Fitting a helical minibinder to a Ligase-CoA domain protein

The chemical problem at this site is to cover exposed hydrophobic side chains while satisfying the charges and backbone groups around them. The target is a Ligase-CoA domain-containing protein from Chloroflexota, and the binder is a 63-residue miniprotein that meets it with two helices. Every structure and binding outcome here is computed rather than measured.

Target sequence: MLTADLCEELGLRVPPLPQDVEAKVAEKAPDLAGWVTNPVDQSILAGSGLGGAQVLEWLDESPAIDMLVGNVGEPWAFGRPNGEAIVRRVTERFIEVAAKTNKPFAVVLGPSDYADEERWRVVSEARERLVEAGVAVFPSVERAVRTLARLARKWSSRQD

Starting binder: MSSSRLRRLRPELSPMYLSANRDVLEAQARRDGLSPAEVERVLRAYKKAFDKLIEKFARRARR

The two are predicted to dock like this:
Amino acid sequence: MLTADLCEELGLRVPPLPQDVEAKVAEKAPDLAGWVTNPVDQSILAGSGLGGAQVLEWLDESPAIDMLVGNVGEPWAFGRPNGEAIVRRVTERFIEVAAKTNKPFAVVLGPSDYADEERWRVVSEARERLVEAGVAVFPSVERAVRTLARLARKWSSRQD
Amino acid sequence: MSSSRLRRLRPELSPMYLSANRDVLEAQARRDGLSPAEVERVLRAYKKAFDKLIEKFARRARR
């Protein structure tokens, strides 16, 4: 499923990464220049020293960006030795982003039902933490984008 | 004025958010053995989080 194609089909604009954000990515992680997008995918940032929450904070500062989507990237994290800690850290960082931003912000954390009991517990705890902190959470990018598109359409039609 | 428009939107939009998360909520209730009171607390937390998302859309509409 292509996130940009789905956004366009539903009437959402997916702008290119703003130049000021691209410059910061190129400075911190030159190997990733051109790969970082909105929604920010933590798995693409892995190994660079650049966290997904940092990119979201830069996007929050940019006037070209109307809304933020953060993907926790837990499948990649579970492939790492410290995956549980990574999921928890990313979760807390996304909560901090949500508290600071005035832009609509949604978090993607899925799948909905892990067979592995330990992964289920890690993901369930992270989801509860996000929701209790007042962050709207969705189990897939598709569901997040569909909801955001519906809100954006209702919002634009309510112009005075 | 914008406050009353937000209230009219909430009942219309809450089923949309719950529908997007139904399978996750059902899995959580099943696997964690949630009591009816615990399910209700979880549903309220989801609704509260969604209301905050809606408020951010509303604030941007005021230009």

The binder's first helix crosses target F138 and R143 to reach D113 and W120, while its second lies against target P104, L151 and W155. Each candidate carries one or more binder substitutions, made in the best design so far, the incumbent, and judged against it.

1. In the predictions, L9A appears to be neutral. Neither leucine nor alanine makes lasting contact with the target from this first-helix position, so shortening the side chain seems to cost nothing here. The starting design remains the incumbent.

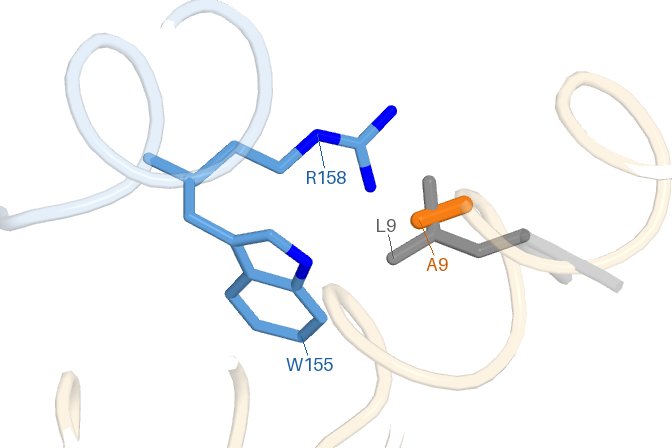
L9A beside target W155 and R158, with the old side chain gray, the new one orange and target residues blue. Here and below, any dashes link polar atoms that lie close in one sampled model; the discussion ignores those that don't recur across predictions.

2. The L13M variant's predicted binding parallels the incumbent's. Methionine reaches from the first helix to target L151 and K154, where leucine has no stable contact. The added packing brings no clear benefit, and the substitution is set aside.

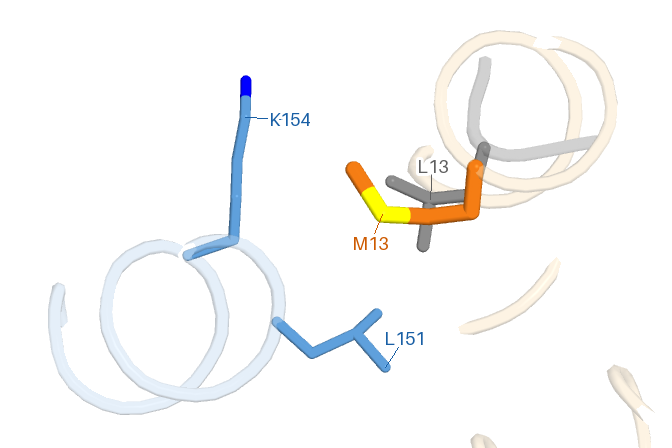
L13M with target L151 and K154.

3. Here is what A61M does to this binder: it raises predicted affinity. Near the end of the second helix, alanine touches only target W155, while methionine also lies against target D66. The longer, flexible chain plausibly fills out this edge of the interface. Elsewhere, binder L9 now meets target K154, though several contacts with target L151 lapse. A61M is carried forward.

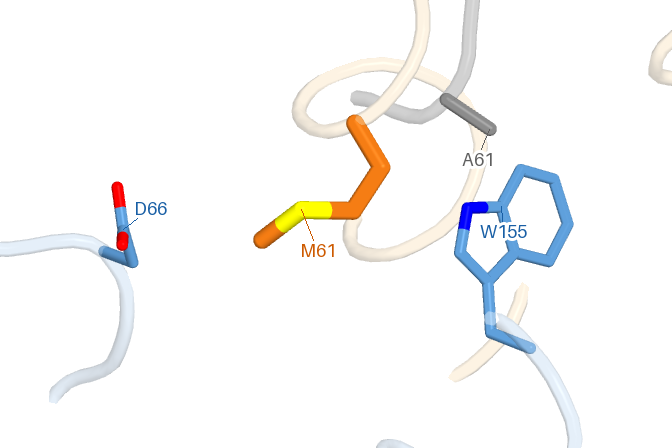
A61M with target D66 and W155.

4. As modelled, F50H appears to compromise binding. Phenylalanine on the second helix rests against target T147, and histidine loses that contact. A smaller, more polar ring is probably a poor match for this largely nonpolar patch, and F50 stays.

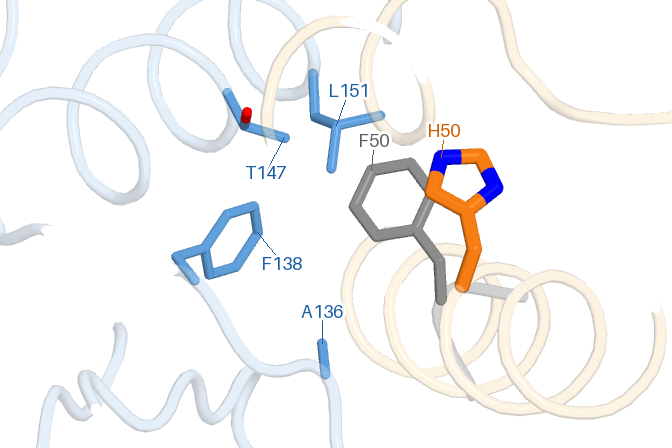
F50H with target A136, F138, T147 and L151.

5. The L13M variant, now built on A61M, outperforms the incumbent in predicted binding. Leucine here touches only target L151, whereas methionine extends to R150 and K154 as well, presumably along the hydrocarbon parts of those charged side chains. The value of a substitution can evidently depend on its background. L13M is kept.

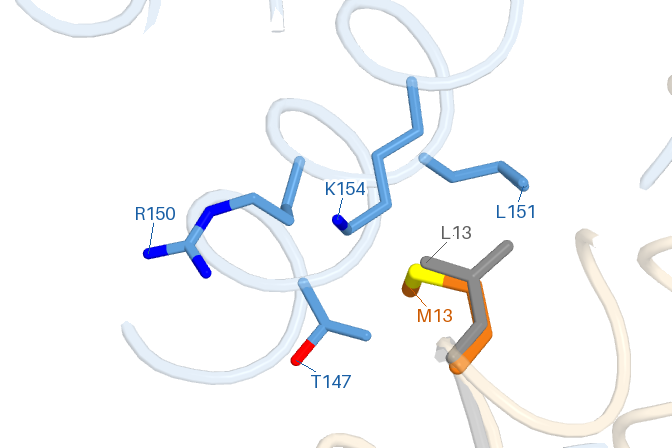
L13M with target T147, R150, L151 and K154.

6. R60Q leaves predicted affinity about unchanged. Arginine, late in the second helix, forms a salt bridge with target D66 and a hydrogen bond to the I65 backbone, but sits near the target's positive K103. Glutamine hydrogen-bonds to D66 and touches target P104. Lost attraction and relieved repulsion may cancel, and the incumbent stands.

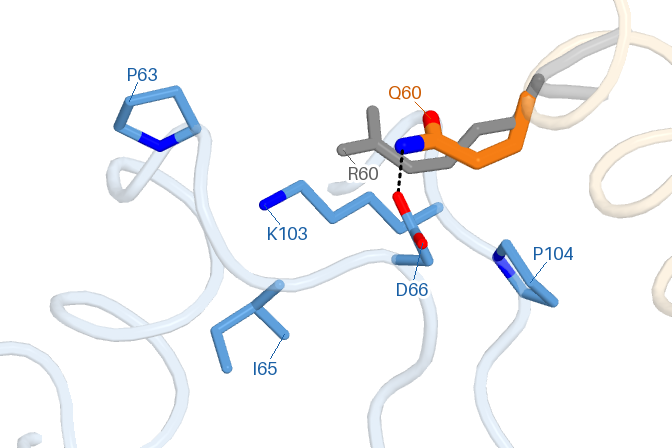
R60Q with target I65, D66, K103 and P104.

7. In the predictions, R5A appears to compromise binding severely. Arginine, early in the first helix, lies against target W155 and hydrogen-bonds to its backbone; alanine does neither. Binder L9 also loses target L151, and binder M13 loses target R150, suggesting that R5 steadies this end of the helix in this design. R5 is retained.

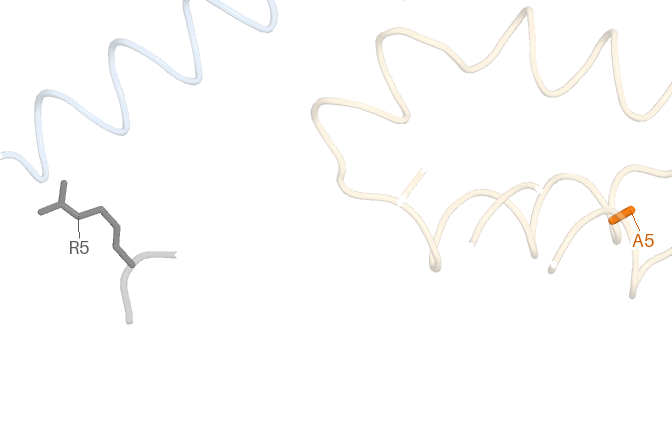
R5A, with the old binder laid onto the new pose and no target residue near enough to draw.

8. The K56R variant's predicted binding parallels the incumbent's. Both side chains reach from the second helix to hydrogen-bond with the backbone of target A98 and T101, and both lie along the target's N102 to P104 loop. Either long, positive donor seems to suit these carbonyls, and K56 stays.

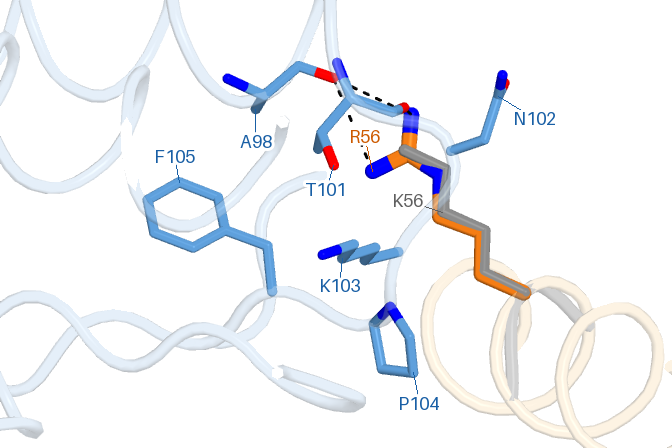
K56R with target A98, T101, N102, K103 and P104.

9. Here is what L9K does: it sharply lowers predicted affinity. Leucine by now nestles against target L151 and K154, and lysine holds neither. Binder R5 also loses target W155, and binder E12 loses its salt bridge to K154. A positive charge is probably unwelcome beside a leucine and another lysine. The candidate is dropped.

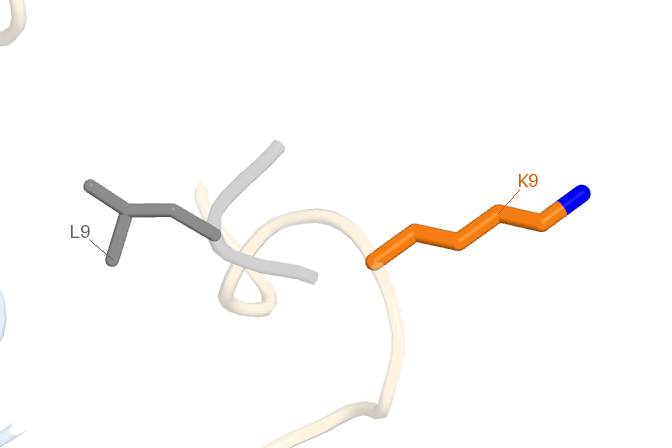
L9K, with the old binder overlaid on the new pose and no target residue within drawing range.

10. As modelled, S2F appears to weaken binding greatly. Serine in the binder's N-terminal loop only grazes target W155, and phenylalanine finds no lasting partner. Binder R5 and L9 lose their holds on target W155 and L151 respectively, so the bulky ring may act indirectly by unsettling its neighbours. S2 stays.

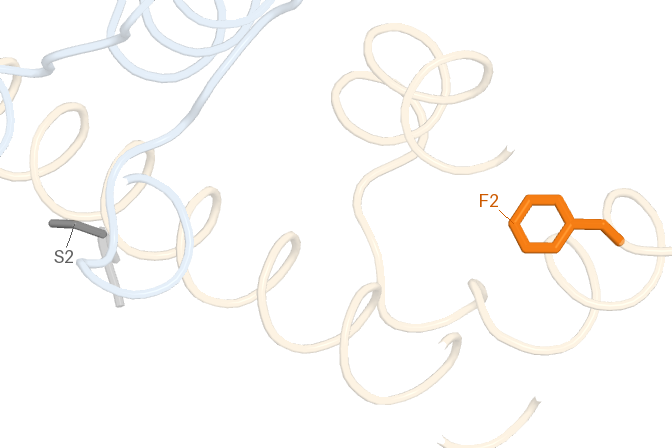
S2F, with the old binder superimposed on the new pose and no target residue close enough to show.

11. The A27L variant roughly matches the incumbent in predicted binding. Leucine on the first helix meets the same target residues as alanine, D113 and W120. Contacts with target S112 disappear while others form elsewhere, and the extra bulk seems merely tolerated. It is not adopted.

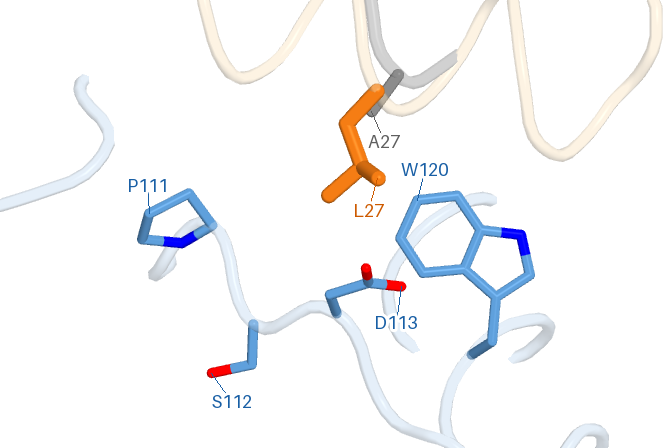
A27L with target P111, S112, D113 and W120.

12. P11D raises predicted affinity. Neither residue at this first-helix position keeps contact with the target, and the only gain is binder M1 against target W155, so the contacts explain little. Replacing proline restores a backbone NH and may let the helix settle better, or the negative charge may suit the binder's nearby arginines. P11D joins the incumbent.

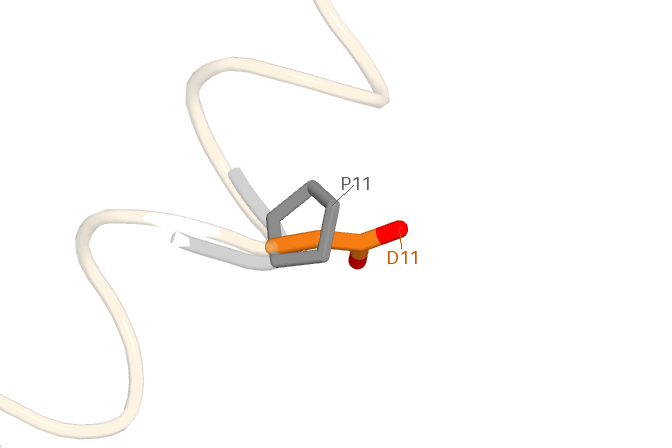
P11D, with no target residue near enough to draw.

13. In the predictions, R60Q on this new incumbent appears to be neutral. As before, a hydrogen bond replaces the salt bridge to target D66, and a like charge is removed from beside target K103. The trade again looks even, and the incumbent stands.

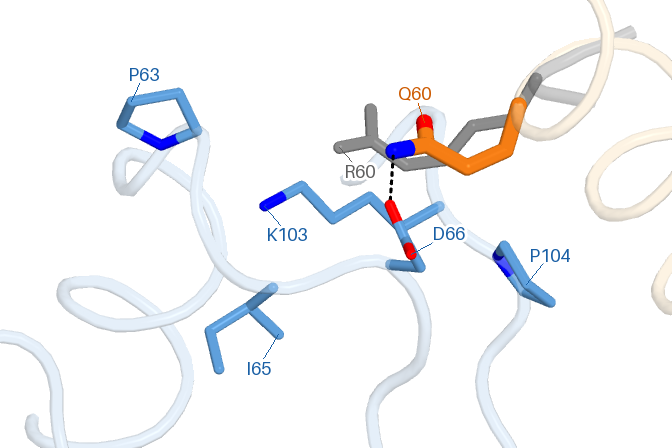
R60Q with target P63, I65, D66, K103 and P104.

14. The R5A variant, now with P11D present, parallels the incumbent in predicted binding. Arginine here touches target W155 and pairs with D160, while alanine only brushes target R158. Unlike in candidate 7, there is no hydrogen bond to the W155 backbone to lose, which may explain the milder result. The substitution is not taken up.

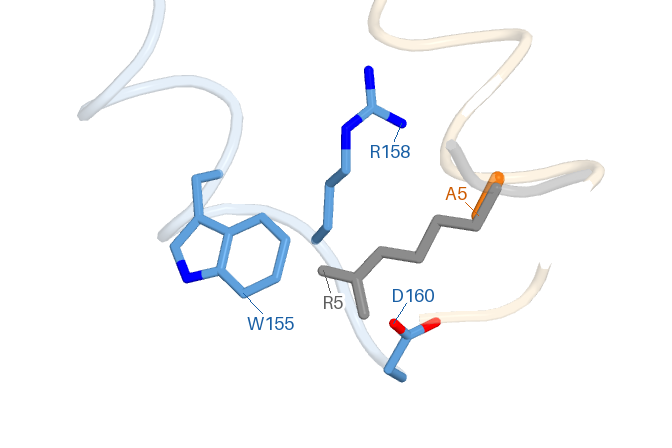
R5A with target W155, R158 and D160.

15. Here is what M16N, Y46F and F57L do together: they greatly lower predicted affinity. On the first helix, asparagine gives up most of methionine's contact with target R150. On the second, Y46F loses target V137, and F57L loses target M67 and A152. Thinner packing is the likely cause, but no single substitution can be blamed, and none is kept.

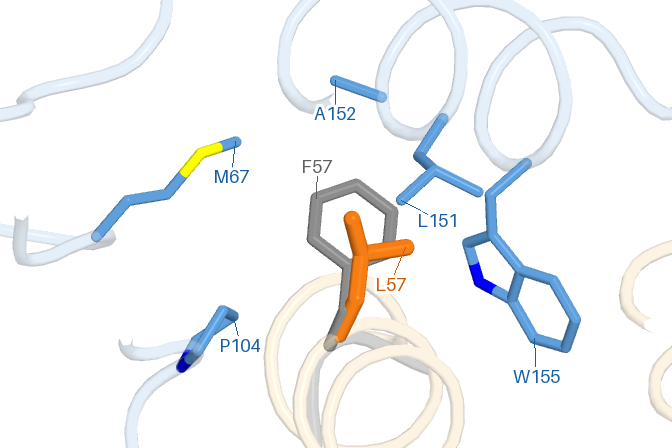
F57L with target M67, P104, L151, A152 and W155.

16. As modelled, L9S appears to compromise binding severely. Serine gains a hydrogen bond to target W155 but abandons leucine's packing against target L151 and K154. Together with L9K, this suggests that the position needs a nonpolar side chain once it engages the target, which it does not yet do in candidate 1. L9 stays.

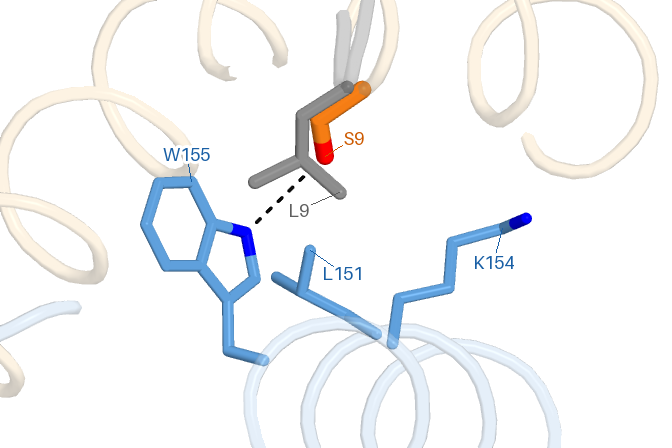
L9S with target L151, K154 and W155.

17. The variant combining A20R, D23S and F50N falls far below the incumbent in predicted binding. In the first helix, A20R loses target F138 and sets a positive side chain against target R143, just as D23S removes the salt bridge to that arginine. F50N loses target T147, as F50H does. Each could hurt, but their shares cannot be separated, and the set is discarded.

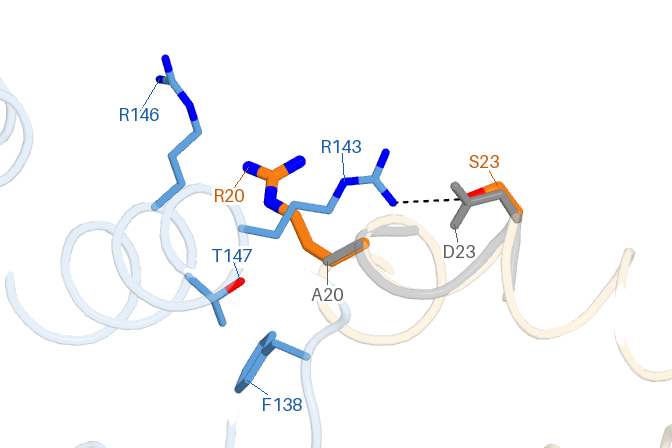
A20R and D23S with target F138, R143, R146 and T147.

18. F57W keeps predicted affinity about the same. Tryptophan meets target M67, P104, L151, A152 and W155, just as phenylalanine does. This hydrophobic pocket seems to accept a larger ring without rewarding it, so F57 stays.

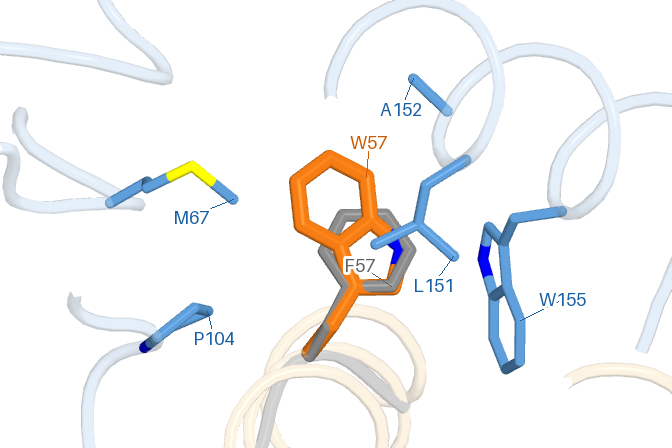
F57W with target M67, P104, L151, A152 and W155.

19. In the predictions, R10Q, R60Q and R62A together appear to boost binding. First-helix position 10 has no stable target contact before or after. Binder Q60 again hydrogen-bonds to target D66, and R62A, at the end of the second helix, loosens a contact with target W155. The contacts do not explain the gain, though less positive charge may ease the approach to a target helix rich in arginine and lysine. R60Q alone is neutral in earlier candidates, so credit belongs to the set, which is kept.

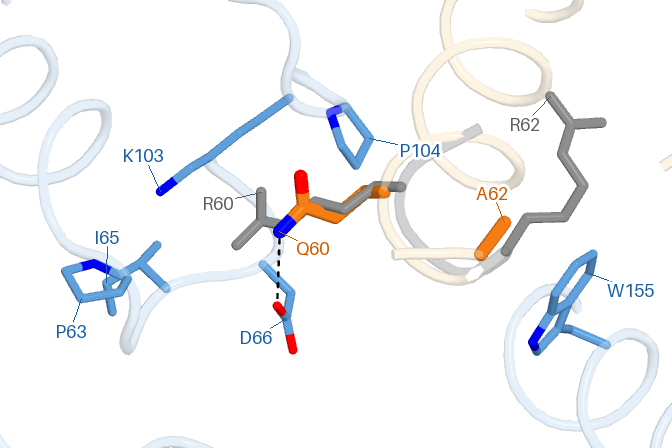
R60Q and R62A with target D66, K103, P104 and W155.

The best design overall carries R10Q, P11D, L13M, R60Q, A61M and R62A. It is predicted to bind far better than the starting binder, and its interface is modelled with confidence.

Final binder: MSSSRLRRLQDEMSPMYLSANRDVLEAQARRDGLSPAEVERVLRAYKKAFDKLIEKFARQMAR

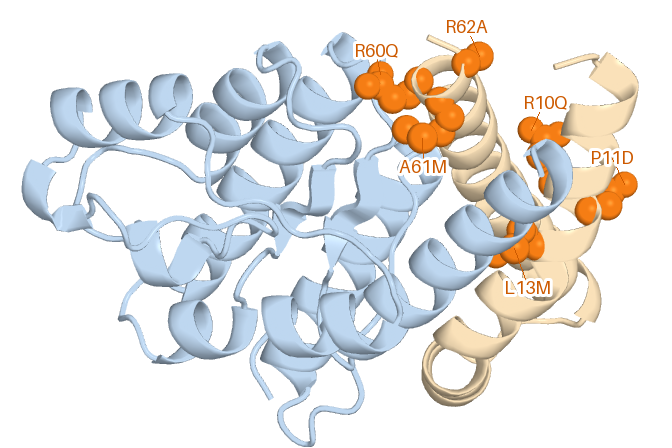
The final complex, with the target pale blue, the binder pale orange and the side chains that differ from the start as orange spheres.

The predictions favor nonpolar packing along the target's T147 to W155 helix. In the binder, that means leucine at 9, methionine at 13 and 61, phenylalanine at 50, and phenylalanine or tryptophan at 57. Binder M16, Y46 and L53 extend the packed surface, although none is tested alone.

Around this core, the favored designs keep polar partners in place. Binder D23 pairs with target R143 beside a small binder A20, and binder R31 pairs with target D113 and E117. Binder Y17 and N21 hydrogen-bond to the target V137 backbone, and lysine or arginine at binder position 56 serves the carbonyls of target A98 and T101. These roles rest mostly on modelled contacts.

The predictions also favor aspartate over proline at binder position 11, and fewer arginines around the rim. They argue against polar or charged replacements at binder positions 9 and 50, a bulky ring at 2, and combined changes that thin the core packing or confront target R143 with positive charge. Removing binder R5 calls for caution, since its predicted cost depends on the rest of the design.